The starting design is a 119-residue nanobody, modelled side-on against a restriction endonuclease from Fusobacteriia (possibly one domain of it). Both its framework and its CDR loops touch the target.

Target sequence: MDYRDLNIGDKIGNKDIAELFLCSNQGGVRKSKKTNTIVLIAKFDNCSYKHRKEGDTLYFTGMGKKGNQEMKRQNKSILNAADEGFALHLFEVYEEGTYEYAGEVELADIPLVEEQADDTGAMRDVFMFPLKKRNK

Starting nanobody: QVKLEESGGGLVQAGRSLRLSCAASEHTESYDYMGWFRQAPGKERESVAVISYDGSRTSYADSVKGRFTISRDNAKKTLYLQMNSLKPEDTAVYYCAAYNYDSLSNSSWGQGTQVTVSS

Predicted complex (target, then binder):
């Protein structure tokens, strides 16, 4: 099965994502040079990152569990995806273990910054990446 | 760190406009971005708008798109926020900030200016 056979709304497991995209099975941002894709996992079930939907935009919270986030590694991969030829593929998780394919997305604007609590309640600044569905 | 001072806040009726200014004590070329943030009572601080140093790239919160415009005048060391079609939910303290994405802990912040929008 090729990841290009996925339809928006399909529900699959974490192992299936790793196999389809040839990427890591851990983390919220999973880059694969083999498929030229970056898989984005937006968990809405009480995780440390508070992603937000507003209108047609998903504000995807950057990676970094403690302290102010940095534009490095996974976060820089999102920022540079278009320039480096990587397609962003979004999965949404509303229930543990079930990954709903939300389709190919693109970074619509430069990231915003907002304050969010970490898992201990300490406030820090996070990146908010505005993602919109990519229409082909 | 650069000192930032906001002005232009106040009480305004819904549907009206305000223009906020943020004066910097020195040129901000060492900061890649400047932005406006706001914090309403009982809510976390959020980005409203951000602009790159050369003004070529901007980003807006969805709640203000089409109504608010960020701009900067580097010769005057001033950042602006034009707020049109104000709504009661825009009521907040508005903060100016200068920052780099790779050094958020080294950001400079103004003291804030209150904007209150009455119905």

All structures and outcomes here are computed predictions, untested by experiment. Numbering is sequential along each chain, not an antibody scheme.

The nanobody's Arg45 and Ser47 hydrogen-bond to the backbone of a target strand at Glu115 and Val113. Its Tyr33, Val50, Arg57 and Ser59 surround Ile110 in the adjoining target loop, while CDR3 reaches target Asn68, Met71 and Phe127. Each step mutates the incumbent, the best nanobody so far.

## Step 1: CDR3

What is the verdict on Tyr101Ser with Ser105His: tighter, looser or the same? Much looser, the model predicts, with no reliable pose. Tyr101 lay against target Met71, Pro111 and Phe127 and hydrogen-bonded to Pro111's backbone, a reach serine lacks. Histidine may also disrupt Ser105's bond to target Asn68.

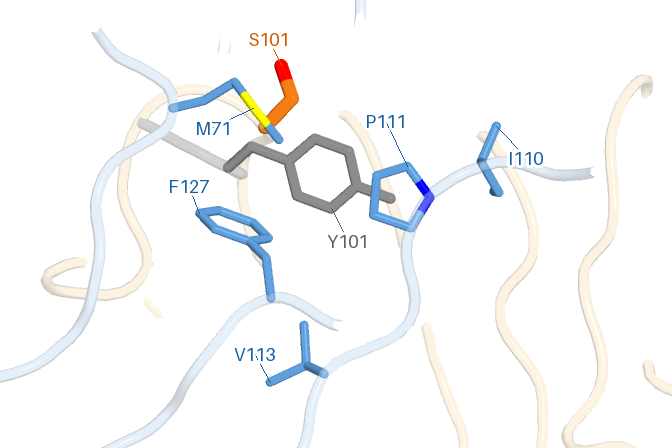
Tyr101Ser near target Met71, Pro111 and Phe127, with the old side chain gray, the new one orange and target residues blue. Throughout, dashed lines are the polar contacts of just the one model drawn; some don't hold up in repeat predictions, and the text doesn't count them.

## Step 2: CDR2 and CDR3

Are Ser52Asn, Tyr99Phe, Ser103Asn and Asn106Ser an upgrade or a downgrade? Neither; the prediction is a sideways move. Asn52 now brushes target Ile110, and Phe99 only grazes target Val113, where tyrosine packed. Positions 103 and 106 make no steady contact either way.

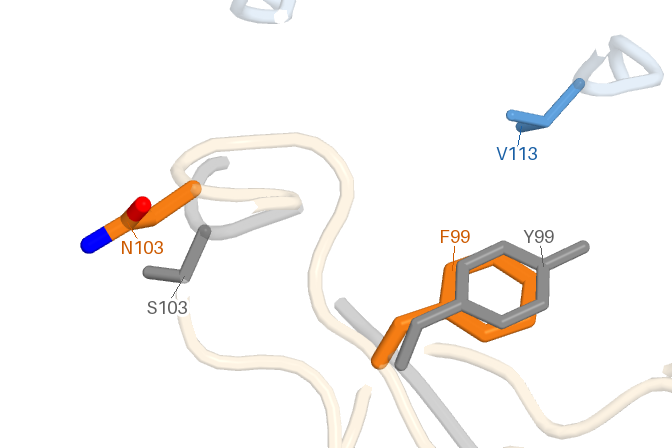
Tyr99Phe and Ser103Asn, shown with target Val113.

## Step 3: New charges

Would a variant with Val50Glu, Arg57Leu, Tyr101Arg and Ser105Trp outcompete the incumbent? No, it is predicted to lose badly, and its placement is uncertain. Charges replace Val50 beside target Ile110 and Tyr101 beside target Phe127, probably poor matches for greasy surfaces. The old contacts at 57 and 105 are also at risk.

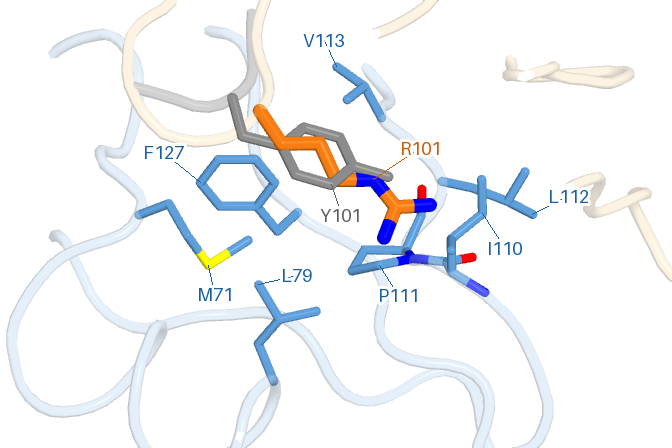
Tyr101Arg laid onto the earlier pose, near target Met71, Pro111 and Phe127.

## Step 4: Positions 57 and 102

What happens to binding with Arg57Val and Asp102Trp? It likely falls sharply, and no dependable pose emerges. Valine may be too short to reach target Ile110 as Arg57 did, or tryptophan too bulky where Asp102 just brushed target Met71.

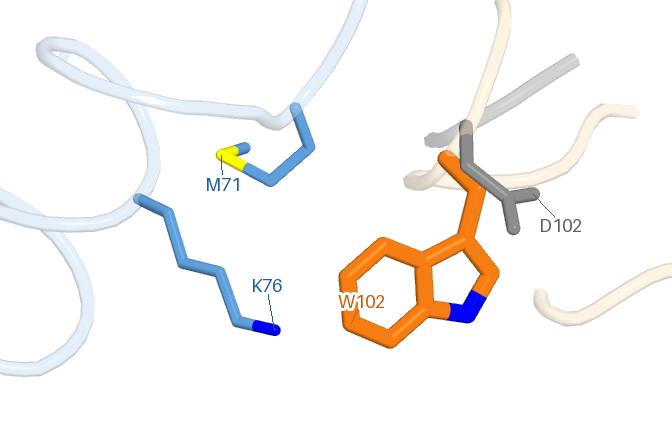
Asp102Trp near target Met71 and Lys76.

## Step 5: Neighbors in CDR2

If we introduce Thr58Ile and Ser59Asp, does binding go down? Yes, predicted binding drops steeply, leaving the pose unresolved. Thr58 hardly touched the target, but Ser59 hydrogen-bonded to the backbone of target Ile110. Aspartate cannot normally donate that bond and would bring negative charge near target Asp109.

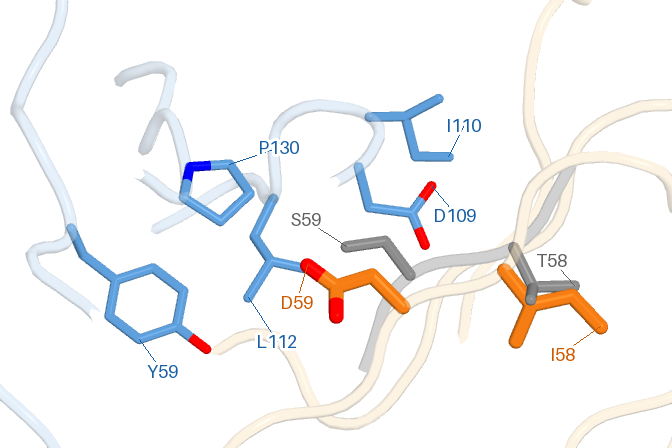
Ser59Asp and Thr58Ile near target Asp109, Ile110 and Leu112.

## Step 6: All three loops

Do Ser30Asp, Ser52Thr, Leu104Pro and Asn106Ser make binding tighter, looser or the same? Far looser in the model, which cannot place the variant reliably. Of these residues only Leu104 made steady contact, against target Asn68, Val113 and Phe127. Proline has less reach and constrains the backbone, making it the natural suspect.

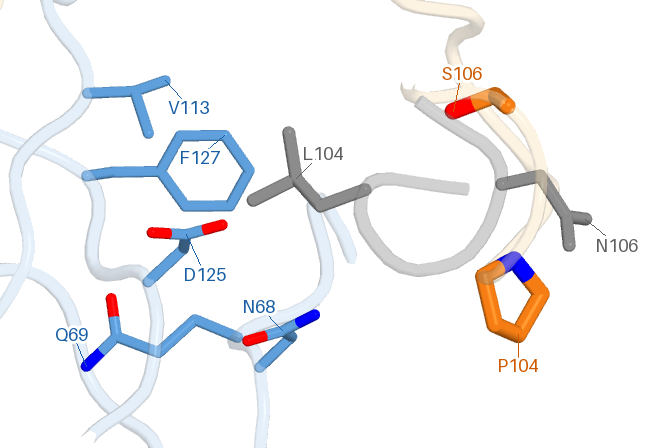
Leu104Pro and Asn106Ser laid onto the earlier pose, near target Asn68, Val113 and Phe127.

## Step 7: Around target Ile110

Is the combination of Tyr33Lys, Thr58Ser, Ser59Asn and Tyr99Phe an upgrade or a downgrade? A predicted downgrade, without a trustworthy pose. Lysine removes a ring from target Ile110, and asparagine may not reproduce Ser59's bond to that residue's backbone. The other mutations are milder, but none is isolated.

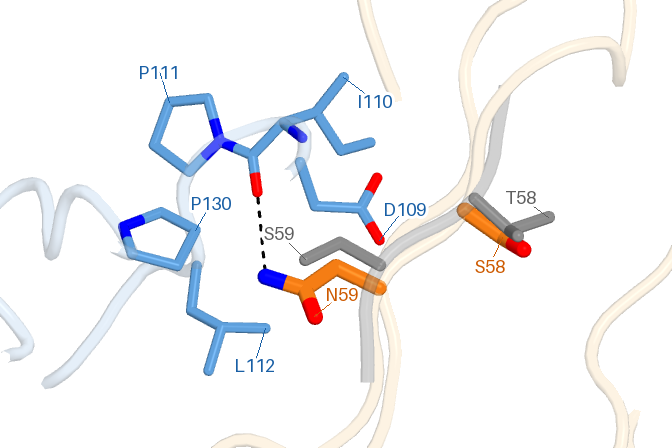
Ser59Asn and Thr58Ser near target Asp109, Ile110 and Leu112.

## Step 8: Aromatic and aliphatic swaps

Would Tyr33Ile, Thr58Leu, Tyr101Ser and Leu104His beat the incumbent? No, the variant is expected to lose heavily, and its docking is unclear. Tyr101 and Leu104 both covered target Phe127, so smaller or more polar replacements plausibly leave it exposed. Tyr33's ring against target Ile110 goes too.

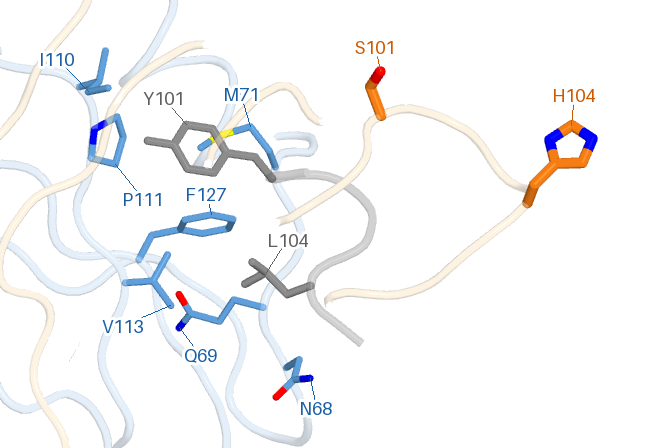
Tyr101Ser and Leu104His laid onto the earlier pose, near target Met71, Val113 and Phe127.

## Step 9: Hydrogen-bonding side chains

What do Tyr33Trp, Ser59Gly, Tyr101Gln and Ser105Thr do to binding? It likely goes down, and the model settles on no clear pose. Glycine has no hydroxyl for the backbone of target Ile110, and glutamine lacks Tyr101's flat packing face. Added bulk at 33 and 105 could also matter.

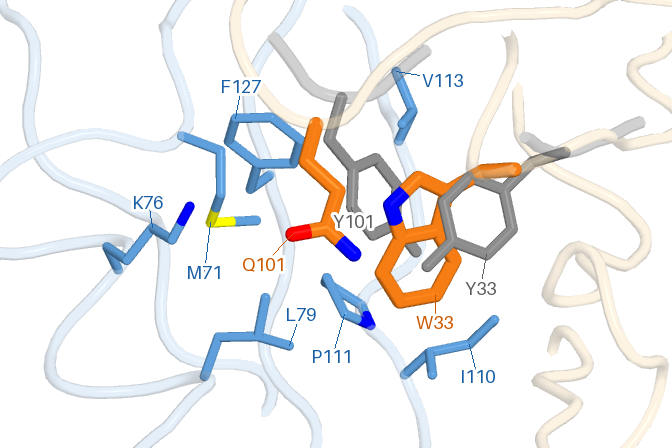
Tyr101Gln and Tyr33Trp near target Met71, Ile110, Pro111 and Phe127.

## Step 10: Positions 31 and 58

Does binding drop with Tyr31Phe and Thr58Ile? No, it holds steady in the prediction. Position 31 stays off the interface, and Ile58 skims target Asp109 and Ile110 as threonine did, although Tyr99 loses its packing on target Val113. This tolerance points to Ser59Asp as the likelier problem in step 5.

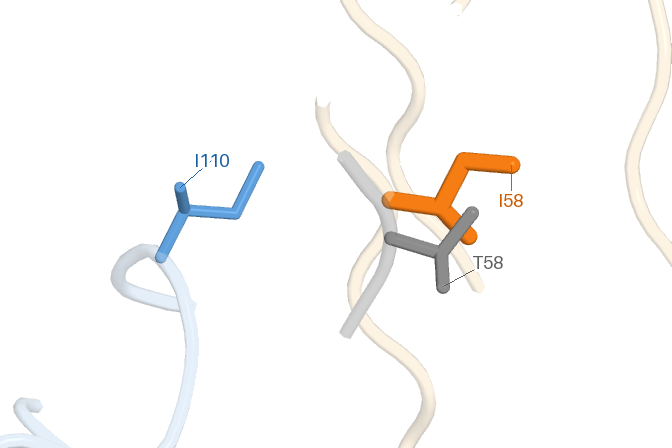
Thr58Ile beside target Ile110.

## Step 11: Small side chains in CDR2

Tighter, looser or the same with Val50Thr and Thr58Ser? Looser, by prediction, with the pose in doubt. Threonine keeps Val50's shape but swaps a methyl for a hydroxyl beside target Ile110. That suggests the spot needs a nonpolar group, though the peripheral Thr58Ser may contribute.

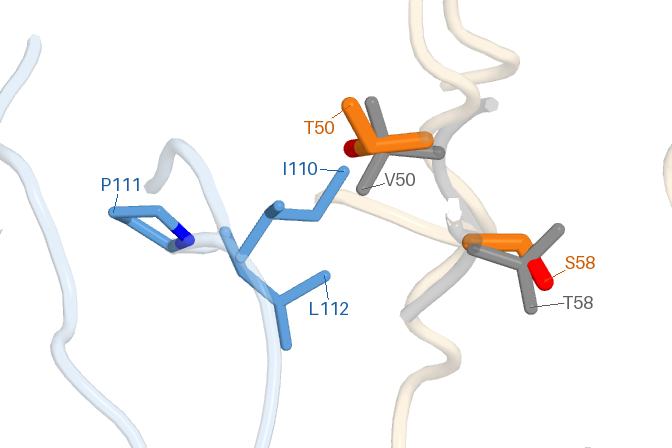
Val50Thr and Thr58Ser near target Ile110, Pro111 and Leu112.

## Step 12: Leucines in and out

Do Tyr33Leu, Ser52Thr, Tyr99Leu and Leu104Pro amount to an upgrade or a downgrade? A downgrade is predicted, with no convincing pose. Rings disappear beside target Ile110 and Val113, and proline replaces the leucine that bridged target Val113 and Phe127. Any of these could thin the hydrophobic packing.

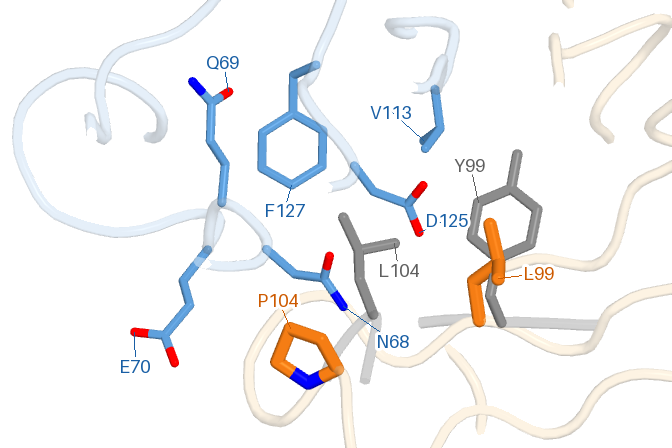
Leu104Pro and Tyr99Leu near target Asn68, Val113 and Phe127.

## Step 13: Two CDR3 tyrosines

Would Tyr99Phe with Tyr101Lys outcompete the incumbent? No, plausibly it would lose, according to the model. Phe99 still packs against target Val113, but Lys101 only grazes target Met71, giving up Pro111 and Phe127. Ser105's bond to target Asn68 also goes. New backbone bonds from Asp102 and Leu104 to target Met71 and Gln69, plus Val50 packing against target Leu112, apparently cannot compensate.

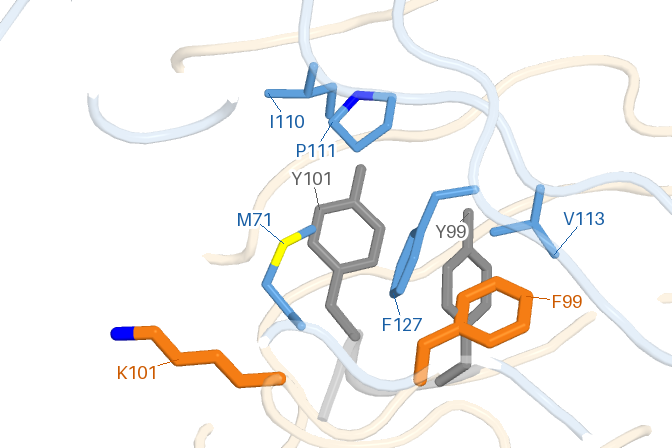
Tyr101Lys and Tyr99Phe near target Met71, Pro111, Val113 and Phe127.

## Step 14: Positions 30 and 104

What happens with Ser30Asp and Leu104Pro? Predicted binding falls a long way, with no stable placement. This half of step 6 does comparable damage by itself. Ser30 had no steady contact, so losing Leu104 from target Val113 and Phe127 is the likelier cause.

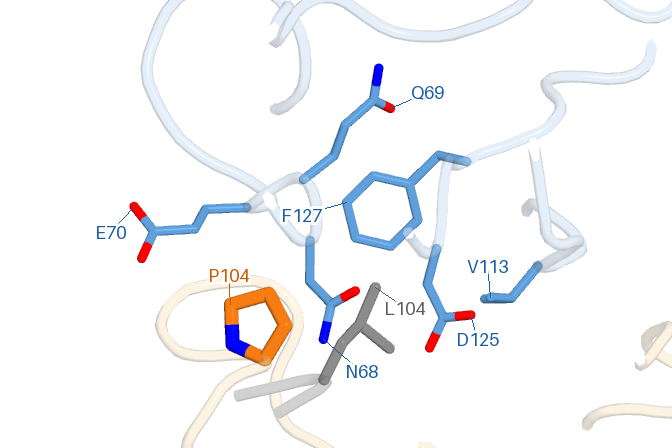
Leu104Pro near target Asn68, Val113 and Phe127.

## Step 15: The rim of the interface

If we introduce Ser30Gly, Arg57Lys, Thr58Trp and Ser103Asn, does binding go down? No, it is predicted to go up, and this variant becomes the incumbent. Lys57 keeps arginine's charge and its packing against target Ile110, Trp58 only skims the target, and positions 30 and 103 stay clear. Elsewhere, Arg45 gains packing and a hydrogen bond with target Glu115. The contacts don't reveal which mutation is responsible.

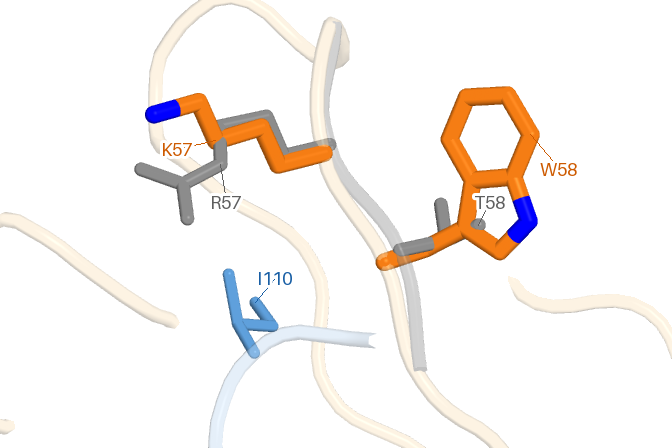
Thr58Trp and Arg57Lys beside target Ile110.

## Step 16: Positions 51 and 52

What is the verdict on Ile51Glu with Ser52Asn: tighter, looser or the same? Looser, the model says. Both positions now brush target Ile110, but Tyr99 loses its packing with target Val113, and Leu104 loses a contact it had acquired with target Asp125. Position 51 usually faces a nanobody's core, so a charge there may unsettle the loops.

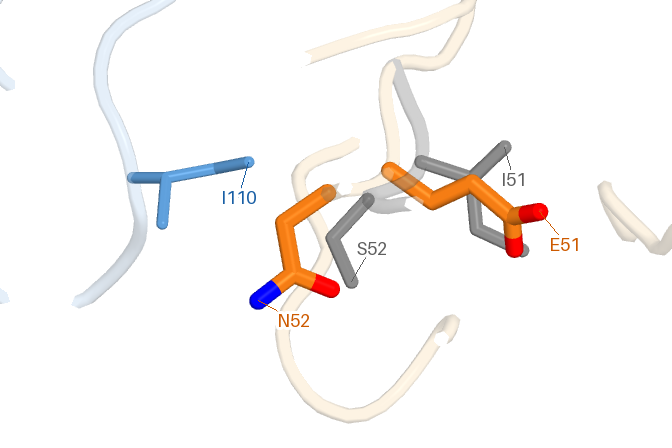
Ile51Glu and Ser52Asn near target Ile110.

## Step 17: Large side chains

Are Trp58Tyr, Ser59Phe, Asp102Trp and Leu104Arg an upgrade or a downgrade? A large predicted downgrade, with no credible pose. Phenylalanine cannot make Ser59's hydrogen bond and may crowd target Ile110 and Leu112. Arginine brings charge to Leu104's largely hydrophobic site, and Asp102Trp may contribute, as in step 4.

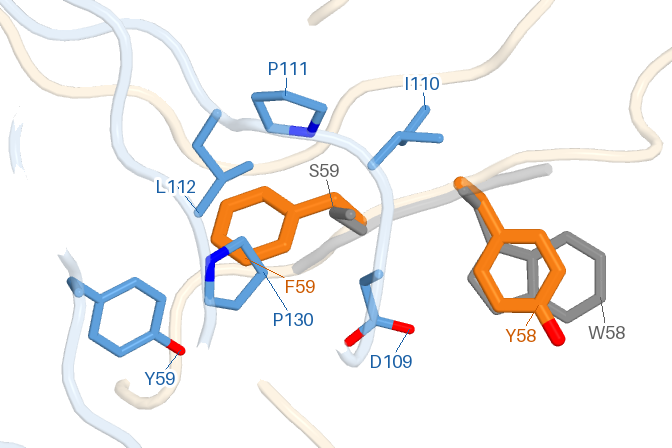
Ser59Phe and Trp58Tyr laid onto the earlier pose, near target Asp109, Ile110 and Leu112.

## Step 18: Positions 52 and 99

Would Ser52Asn with Tyr99Phe outcompete the incumbent? Yes, the model predicts it would, and both are kept. Asn52 gains a faint touch on target Ile110, while Phe99 eases off target Val113, which hardly explains the gain. The pair was part of the neutral step 2, so its effect seems to depend on the surrounding sequence.

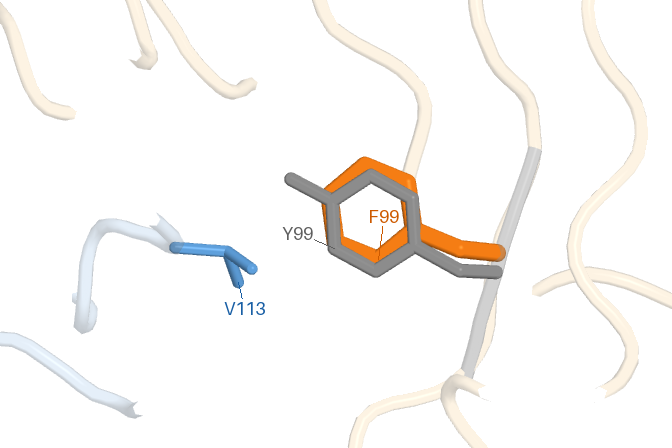
Tyr99Phe beside target Val113.

## What this target wants

The best design carries Ser30Gly, Ser52Asn, Arg57Lys, Thr58Trp, Tyr99Phe and Ser103Asn. It is predicted to bind far better than the start, with moderate confidence in the interface.

Final nanobody: QVKLEESGGGLVQAGRSLRLSCAASEHTEGYDYMGWFRQAPGKERESVAVINYDGSKWSYADSVKGRFTISRDNAKKTLYLQMNSLKPEDTAVYYCAAFNYDNLSNSSWGQGTQVTVSS

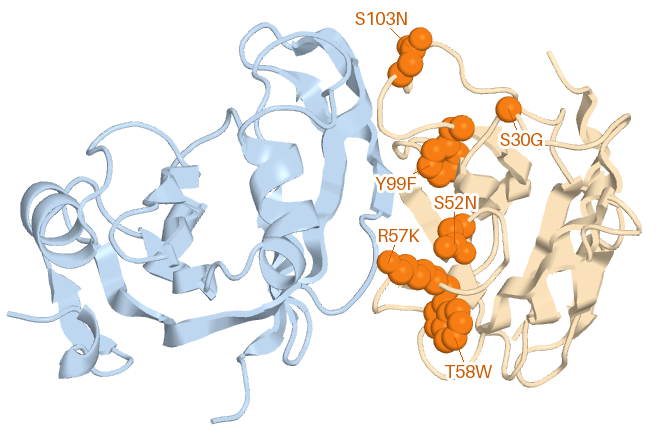
The final complex, with the target pale blue, the nanobody pale orange and mutated side chains as orange spheres.

The predictions favor preserving the central contacts and varying the rim, though mutations always came in groups, so individual roles are inferred. On the binder, keep aromatic Tyr101 against target Met71, Pro111 and Phe127, and hydrophobic Leu104 across target Val113 and Phe127. Around target Ile110, the favored set is Tyr33's ring, nonpolar Val50, a long lysine or arginine at 57, and Ser59's small hydrogen-bond donor. Ser105 supplies another hydrogen bond, to target Asn68.

The framework was never varied, but its Phe37 and Ser47 hold target Val113, and Arg45 forms salt bridges with target Glu115 and Asp125. Binder positions 30, 31, 52, 58, 99 and 103 accept some change. The predictions argue against charged or polar replacements at 50, 51, 101 and 104, proline at 104, tryptophan at 102, and giving up serine at 59.